Mutations in an antibody Fv modelled against a cyanobacterial NfeD family protein

The target is an NfeD family protein from Cyanophyceae, possibly a single domain of it: MDLFLPDRPEIFSTPTQGKVDQTITQNRPGRVECFGTCWAAQLYPTDCITAIFPGQLVKVIGRKGITLLVVPSNYRMDELEDLIESISICDRQDISC

The starting Fv has a heavy chain (HC) and a light chain (LC), each numbered sequentially: VH: QVQLQQSGPGLVKPSGTLSLTCAVSGASISDYDWLSWVRQSPGRGLEWIGGIFSDGETYYSPSLKSRVTMSVDQPKNQFSLHLTSVTAADTAVYYCARFEGTNIYWGQGTLVTVSS VL: DIQLTQSPSSLSVSVGDRVTITCRASQAIGNALAWYQQKPGKAPKLLLYAANILQSGVPSRFSGSGSGTDFTLTISSLQPEDFATYYCQHLDTFNFFGGGTKVEIK

This is the structural model for those sequences.
């Protein structure tokens, strides 16, 4: 059996659009339609508390295993760039975020 | 067949606390339900008060957050609103709402009058 | 805070008219917008969610468009039962309503 490595997010070079299938909250993963099918999806931890309801659009910024990492579609670009930078720092340091 | 039944006093004295309960029948409150309170004062539009998920994750309108609390009682399949330090400006019809997926179920509305 | 500005505040129209109501958000909200119809003494009724998705049981004469900050509700041919007040709502963690648009008989 292989040693279990820490989960690390894979950050997409360009965020893509997803559509919520099941409500996503800060405390509870939901589901997002993206890449032709539905995926488990969780909010990437941010300073804001939010909920995203079915039918609403999200920015898919990465994944952790088979779970997509999302932010609200109205997440500002400067905040998104800072968030992606923060994730990249954690990934380079081999630290789970 | 899902029904939301509101209960609570329709008359509250100034400086008092407005307390309303919404009982859900025909379905259990699920972990993904958005449970909300909305009010409508005479001659005004709809005003969102706050919302809560069954795990206690709670969001309040910034204009009311200092005076409002909400709670969910899952064993009783109910959720509640408390608004403190009321004035005549809080006189309104109060509605509870349950957002289940893409469906919305509304309570019957409760006129609450704040009067001396 | 997200503010929603509806226009017009009221309309005088006739049965059969095409009705257009707009809702403007103070900042981009993607498609996180719902439309409601309310008749006097009744709770609001959901018409559309996610800007343009028609709720089950709502007539196809109702449609929505827009994304970002500017949204429109359209009634293609007004029916007698459509005289009501219409509200937009930002459906996110904060569920702020627009000020309403009263659609009344000419």
């Amino acid at each position: 059996m292989d040693l279990f490595l820490p989960d690390r997010p894979e950050i997409f070079s360009t965020p893509t659009q997803g559509k919520v299938d099941q409500t996503i909250t800060q405390n509870r993963p939901g589901r997002v339609e993206c890449f032709g099918t539905c995926w488990a999806a969780q909010l990437y931890p941010t300073d804001c508390i939010t909920a995203i309801f079915p039918g609403q659009l999200v920015k898919v910024i990465g994944r952790k295993g088979i779970t997509l990492l999302v932010v609200p579609s109205n997440y500002r670009m400067d905040e998104l760039e800072d968030l992606i930078e923060s994730i990249s720092i954690c990934d380079r340091q081999d630290i789970s975020c | 067949q899902v029904q939301l039944q509101q209960s609570g006093p329709g008359l509250v004295k100034p400086s008092g606390t407005l307390s309303l309960t919404c009982a859900v029948s025909g379905a259990s409150i699920s972990d993904y339900d958005w449970l909300s309170w909305v009010r409508q004062s005479p001659g005004r539009g709809l005003e969102w008060i706050g919302g809560i998920f069954s795990d206690g994750e709670t969001y309040y309108s910034p204009s009311l957050k200092s005076r409002v609390t909400m709670s969910v009682d899952q064993p009783k399949n109910q959720f509640s609103l408390h608004l403190t330090s009321v004035t005549a400006a809080d006189t309104a019809v109060y509605y509870c709402a349950r957002f289940e997926g893409t469906n919305i179920y509304w309570g019957q509305g409760t006129l609450v009058t704040v009067s001396s | 805070d997200i503010q929603l500005t509806q226009s017009p505040s009221s309309l005088s129209v006739s049965v059969g008219d095409r009705v257009t109501i707009t809702c403007r958000a103070s900042q981009a909200i993607g498609n996180a917008l719902a439309w409601y119809q309310q008749k006097p003494g009744k709770a609001p009724k959901l018409l559309l969610y996610a800007a343009n998705i028609l709720q089950s049981g709502v007539p196809s004469r109702f449609s929505g468009s827009g994304s970002g900050t500017d949204f429109t509700l359209t009634i293609s041919s007004l029916q007698p039962e459509d005289f009501a007040t219409y509200y937009c709502q930002h459906l996110d963690t904060f569920n702020f309503f627009g000020g309403g648009t009263k659609v009344e008989i000419k």

All structures and binding outcomes are computer predictions, not measurements.

Applied to the starting Fv, leucine in place of LC Ala50 is predicted to be highly detrimental to binding. The alanine, in CDR-L2, rests against target Gly55, and the variant yields no reliable complex. A methyl group facing a glycine suggests a close approach to the target backbone, with little room for leucine.

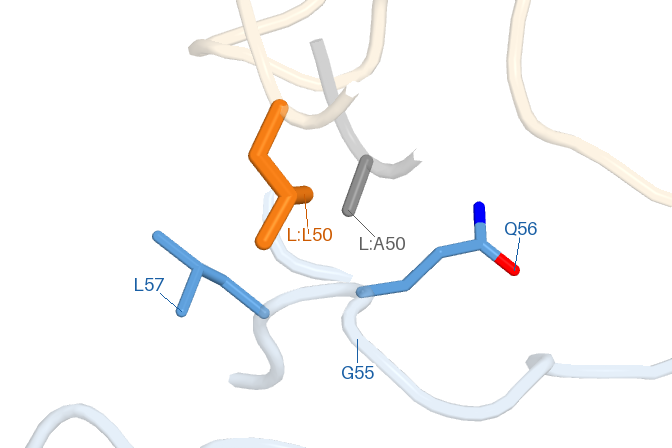
Leucine in place of LC Ala50 near target Gly55, Gln56 and Leu57, with the old side chain gray, the new one orange and target residues blue. The close-ups each come from a single predicted structure, whose polar contacts are dashed; the description keeps to bonds found in a majority of the models.

The second step combines valine in place of LC Ala50 with tyrosine in place of LC Leu91. The variant's affinity is estimated to be far below that of the incumbent, still the starting design. Leu91, in CDR-L3, lies against target Phe53 and hydrogen-bonds through its backbone to target Gln56. The variant cannot be placed confidently; both mutations add bulk, but their effects are not separable here.

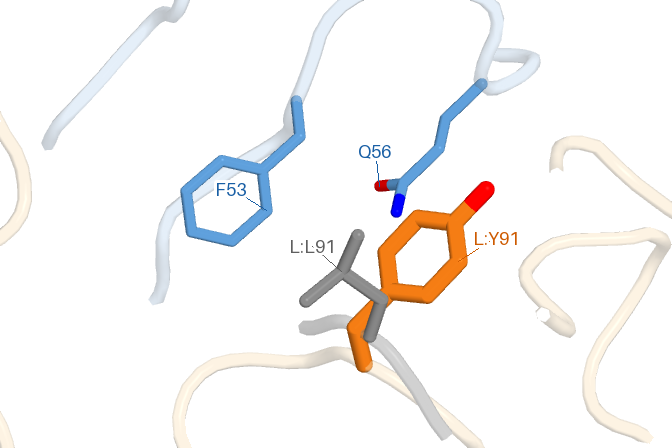
Tyrosine in place of LC Leu91, laid onto the earlier pose beside target Phe53 and Gln56.

Relative to the incumbent, isoleucine in place of HC Tyr32 makes the predicted interaction weaker. This CDR-H1 tyrosine contacts target Gln22 and Arg28 and hydrogen-bonds to the backbone of target Pro29, whereas isoleucine only grazes Arg28. HC Asp31 gains a backbone hydrogen bond to Arg28, but packing on target Thr23 and Ala51 is lost elsewhere. The site appears to need tyrosine's reach and hydroxyl.

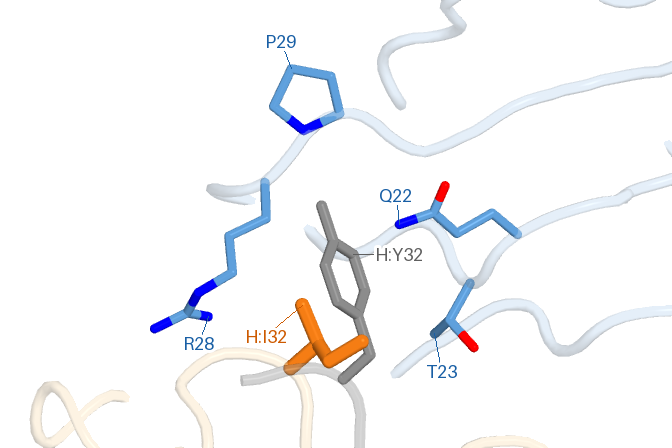
Isoleucine in place of HC Tyr32, with target Gln22, Thr23, Arg28 and Pro29.

Proline in place of LC Asn31 is predicted to be very damaging to binding. The asparagine, in CDR-L1, hydrogen-bonds to the backbone of target Gly55 and Leu57 and lies along Gln56 and Leu57 in that strand. No dependable pose emerges with proline, which cannot donate hydrogen bonds and may also distort the loop.

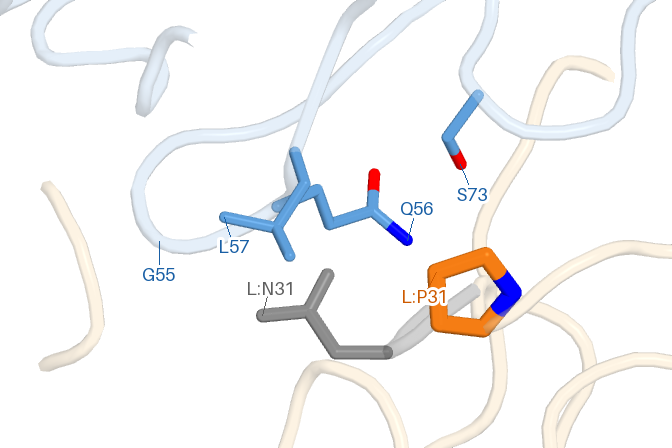
Proline in place of LC Asn31, with target Gly55, Gln56, Leu57 and Ser73.

With glutamine in place of LC Asp92, affinity is estimated to be higher than the incumbent's. The aspartate hydrogen-bonds to target Thr50. Glutamine instead engages target Thr50 and Ala51 through its backbone, hydrogen-bonds to target Gln56 and touches target Pro72. A longer, neutral amide that can both donate and accept plausibly suits this site better than a short carboxylate. This variant becomes the incumbent.

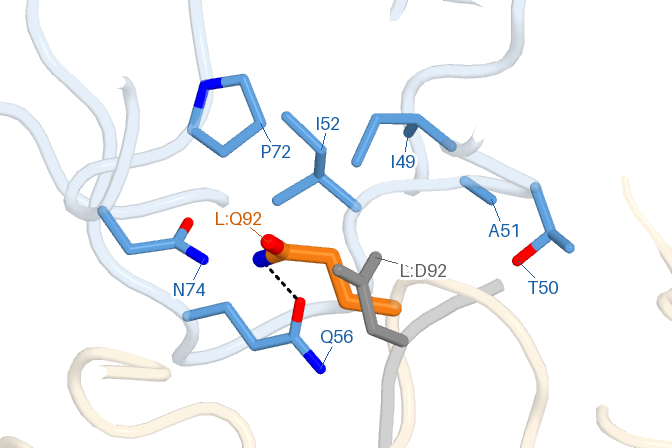
Glutamine in place of LC Asp92, with target Ile49, Thr50, Ala51, Ile52, Gln56, Pro72 and Asn74.

Relative to this incumbent, tyrosine in place of LC Asn31 together with alanine in place of LC Leu91 makes the modelled interaction much weaker. No trustworthy complex is obtained. The pair removes both the amide that binds the target strand and much of the side chain that meets target Phe53, and either loss could be responsible.

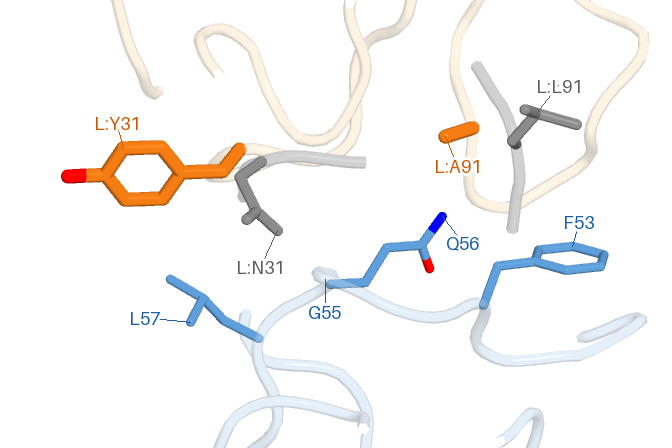
Tyrosine in place of LC Asn31 and alanine in place of LC Leu91, laid onto the earlier pose with target Phe53, Gly55, Gln56 and Leu57.

Valine in place of LC Thr93 is predicted to be neutral for binding and is not kept. Threonine here meets target Cys48 and Ile49, while the similarly shaped valine meets Thr50 and Ala51 in the same loop. Nearby, HC Phe53 gains contact with target Phe53 as LC Leu91 loses it. The threonine hydroxyl seems dispensable.

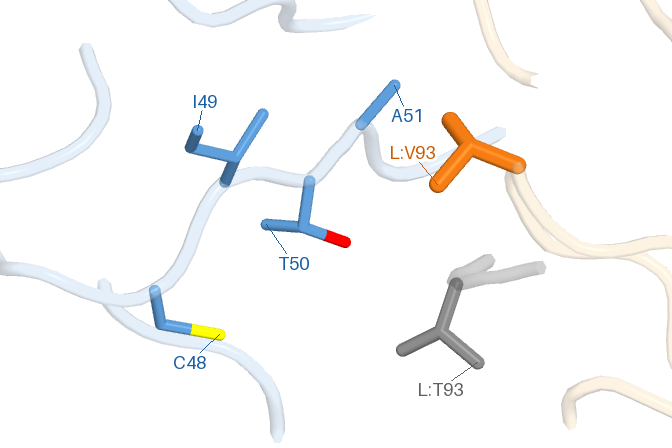
Valine in place of LC Thr93, with target Cys48, Ile49, Thr50 and Ala51.

The variant carrying only tyrosine in place of LC Leu91 has an estimated affinity below the incumbent's. Tyrosine retains the contact with target Phe53 and the backbone hydrogen bond to target Gln56, and adds packing on Gln56. These contacts do not explain the decline, although the ring may be too bulky for the site.

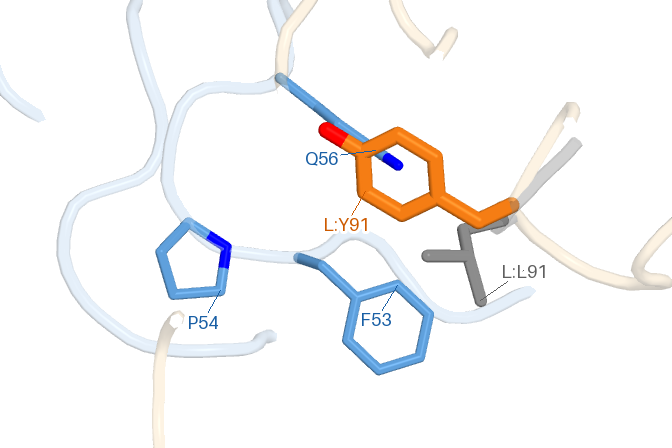
Tyrosine in place of LC Leu91, with target Phe53, Pro54 and Gln56.

Relative to the incumbent, valine in place of LC Leu91 with serine in place of LC Thr93 weakens predicted binding. Valine still touches target Phe53 but lacks the backbone hydrogen bond to target Gln56. Serine trades packing on target Cys48 and Ile49 for a hydrogen bond to the Cys48 backbone. Either loss may contribute.

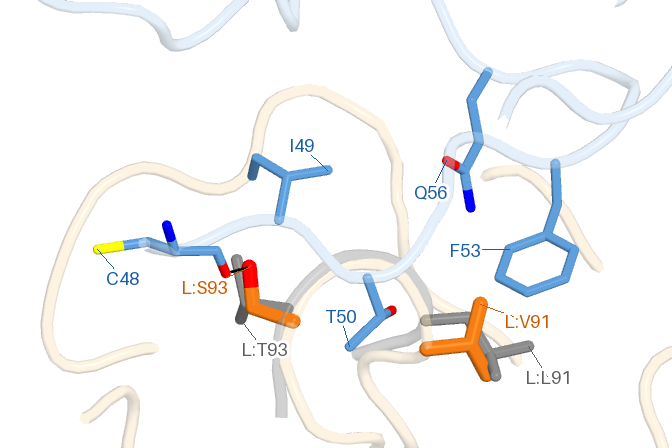
Serine in place of LC Thr93 and valine in place of LC Leu91, with target Cys48, Ile49, Thr50, Phe53 and Gln56.

Applied to this binder, glutamate in place of HC Gly101 is predicted to be neutral. The CDR-H3 glycine only brushes target Pro54. Glutamate lies against target Gln22 and Pro54 and hydrogen-bonds to the side chain and backbone of target Thr23, while LC Thr93 loses target Ile49. The cost of stripping water from a carboxylate may offset the new bonds, and the glycine stays.

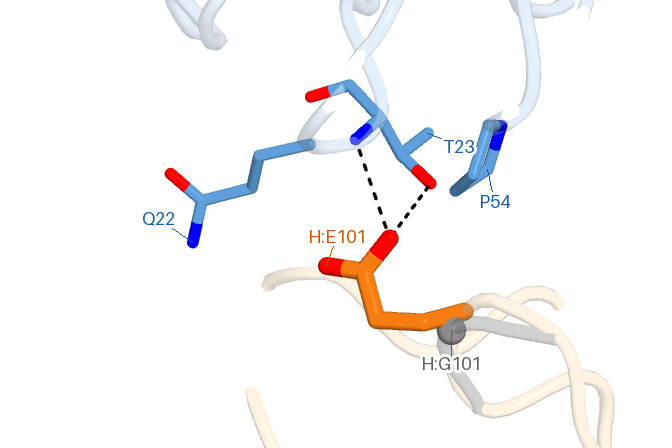
Glutamate in place of HC Gly101, with target Gln22, Thr23 and Pro54.

With tyrosine in place of both HC Phe53 and HC Asp55, affinity is estimated to be far lower than the incumbent's. In CDR-H2, the phenylalanine covers target Thr25 and Ala51, and the aspartate hydrogen-bonds to target Asn27 and forms a salt bridge with target Arg28. The variant's pose is uncertain. Removing the charge is a plausible cause, but the added hydroxyl at HC 53 may also matter.

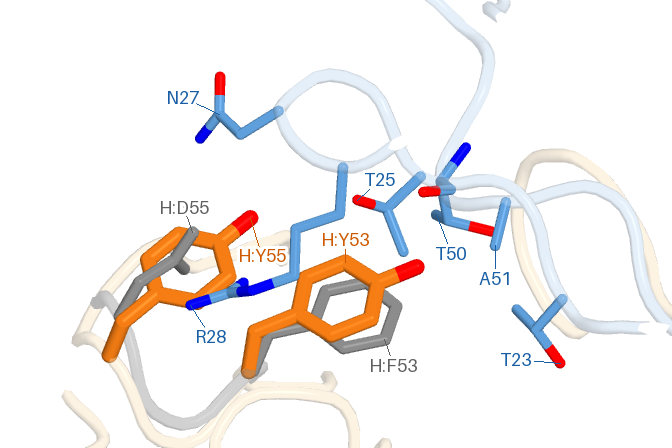
Tyrosines in place of HC Phe53 and Asp55, laid onto the earlier pose with target Thr23, Thr25, Asn27, Arg28, Thr50 and Ala51.

Relative to the incumbent, tryptophan in place of HC Glu57 makes the computed interaction much weaker. Glutamate lies against target Gln26; tryptophan keeps that contact and reaches target Thr50, but the salt bridge between HC Asp31 and target Arg28 disappears. The large indole may shift the heavy chain on this polar loop.

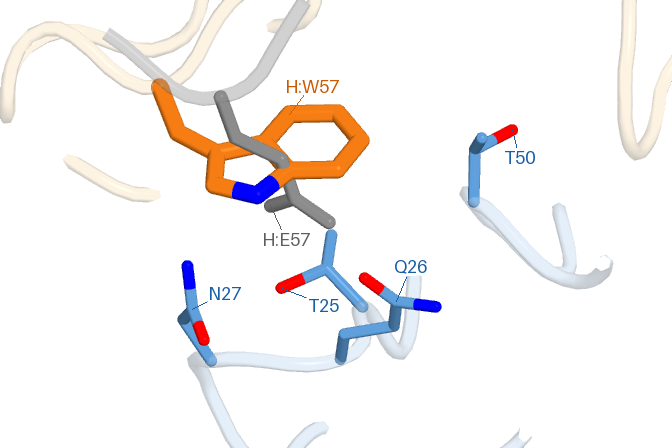
Tryptophan in place of HC Glu57, with target Thr25, Gln26, Asn27 and Thr50.

Histidine in place of LC Ala32 is predicted to be severely detrimental to binding. The alanine sits against target Gln56, and with histidine no convincing arrangement is found. Gln56 is also engaged by LC Asn31, Leu91 and Gln92, so an imidazole probably crowds an already full site.

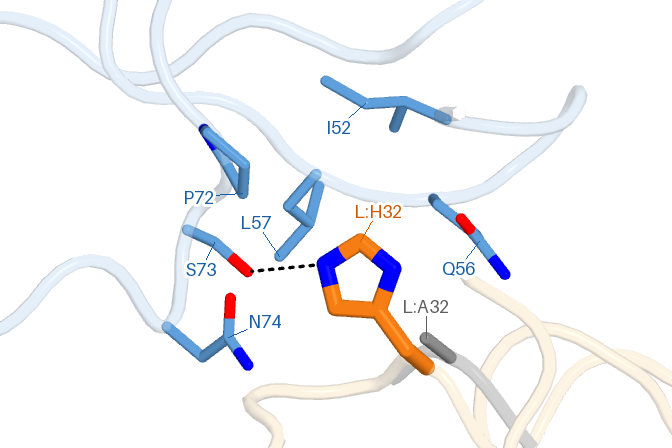
Histidine in place of LC Ala32, with target Ile52, Gln56, Leu57, Pro72, Ser73 and Asn74.

For tryptophan in place of HC Phe53, estimated affinity falls far below the incumbent's. The new ring keeps target Thr25 but exchanges target Ala51 for Arg28, and HC Asp31 loses its packing and salt bridge with that arginine. The indole appears to intrude on the charge pair.

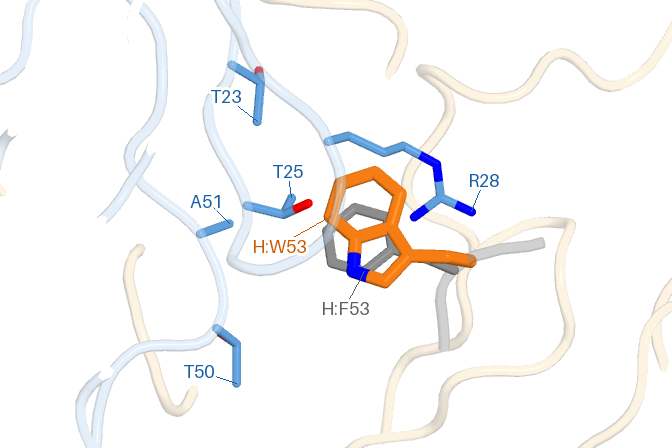
Tryptophan in place of HC Phe53, with target Thr23, Thr25, Arg28, Thr50 and Ala51.

Relative to the incumbent, methionine in place of LC Leu91 leaves predicted binding about the same. Flexible and similar to leucine in volume, it preserves both the contact with target Phe53 and the backbone hydrogen bond to target Gln56. It is not carried forward.

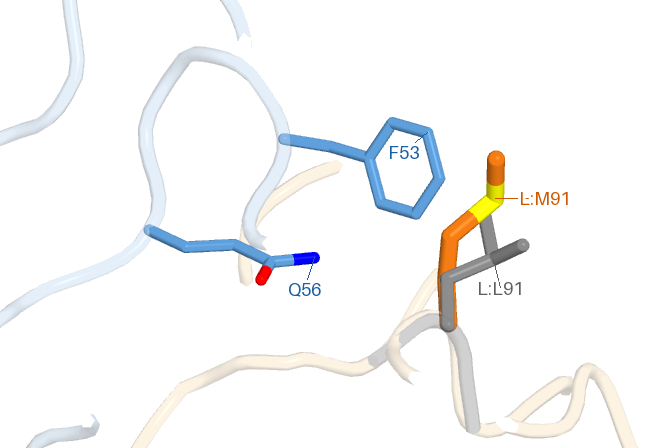
Methionine in place of LC Leu91, with target Phe53 and Gln56.

Applied to this binder, leucine in place of HC Phe99 is predicted to be beneficial. The CDR-H3 phenylalanine has no consistent contact with the target, whereas leucine settles against target Phe53. The smaller aliphatic side chain presumably fits beside that ring more readily, and the variant becomes the incumbent.

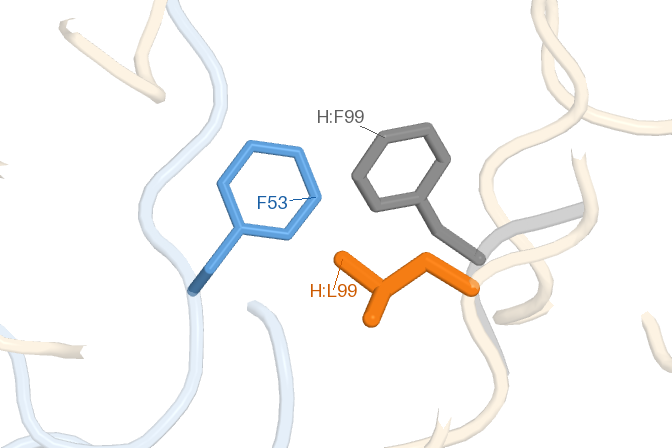
Leucine in place of HC Phe99, with target Phe53.

With asparagine in place of LC Leu91 and glycine in place of LC Thr93, affinity is estimated to exceed the incumbent's. Asparagine keeps leucine's contacts with target Phe53 and Gln56. Glycine gives up packing on target Ile49 and only skims target Ala51 and Phe53. The contacts do not account for the gain, which may reflect a more relaxed CDR-L3 and cannot be assigned to either mutation. Both are kept.

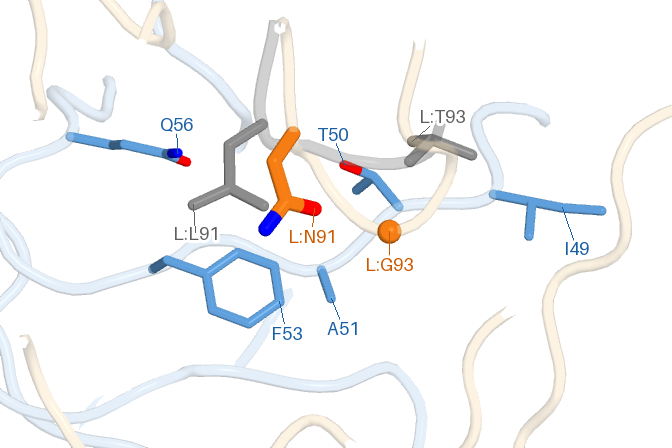
Asparagine in place of LC Leu91 and glycine in place of LC Thr93, with target Ile49, Thr50, Ala51, Phe53 and Gln56.

The best design carries HC Leu99 and LC Asn91, Gln92 and Gly93, and is predicted to bind far better than the starting Fv, with a confidently modelled interface: VH: QVQLQQSGPGLVKPSGTLSLTCAVSGASISDYDWLSWVRQSPGRGLEWIGGIFSDGETYYSPSLKSRVTMSVDQPKNQFSLHLTSVTAADTAVYYCARLEGTNIYWGQGTLVTVSS VL: DIQLTQSPSSLSVSVGDRVTITCRASQAIGNALAWYQQKPGKAPKLLLYAANILQSGVPSRFSGSGSGTDFTLTISSLQPEDFATYYCQHNQGFNFFGGGTKVEIK

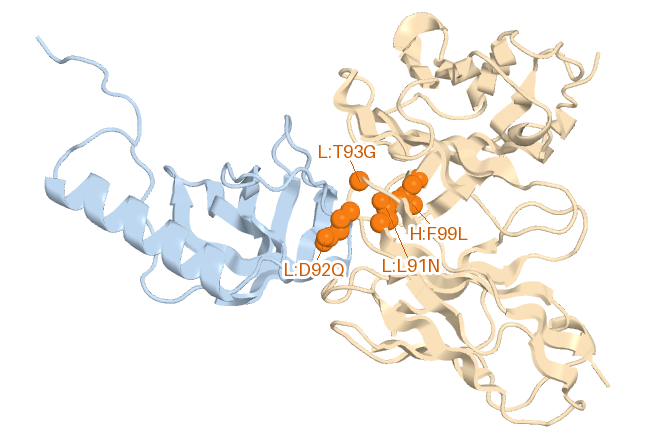
The final complex, with the target pale blue, the binder pale orange and side chains that differ from the start as orange spheres.

The predictions favor a binder that surrounds target Phe53, here with HC Trp34, Phe53 and Leu99 and LC Asn91. Along the target's Gly55 to Leu57 strand, they favor amides at LC 31 and 92 for hydrogen bonding and small alanines at LC 32 and 50. LC 91 appears to suit a medium-sized side chain that preserves the backbone bond to target Gln56, and LC 93 can do without a side chain, at least alongside Asn91. Around target Arg28, the favored arrangement has aspartates at HC 31 and 55, tyrosine at HC 32, phenylalanine at HC 53 and glutamate at HC 57. The changes to avoid are added bulk against the target strand, proline at LC 31, and large rings in CDR-H2 that disturb the Arg28 salt bridges; extra contacts alone do not ensure stronger predicted binding.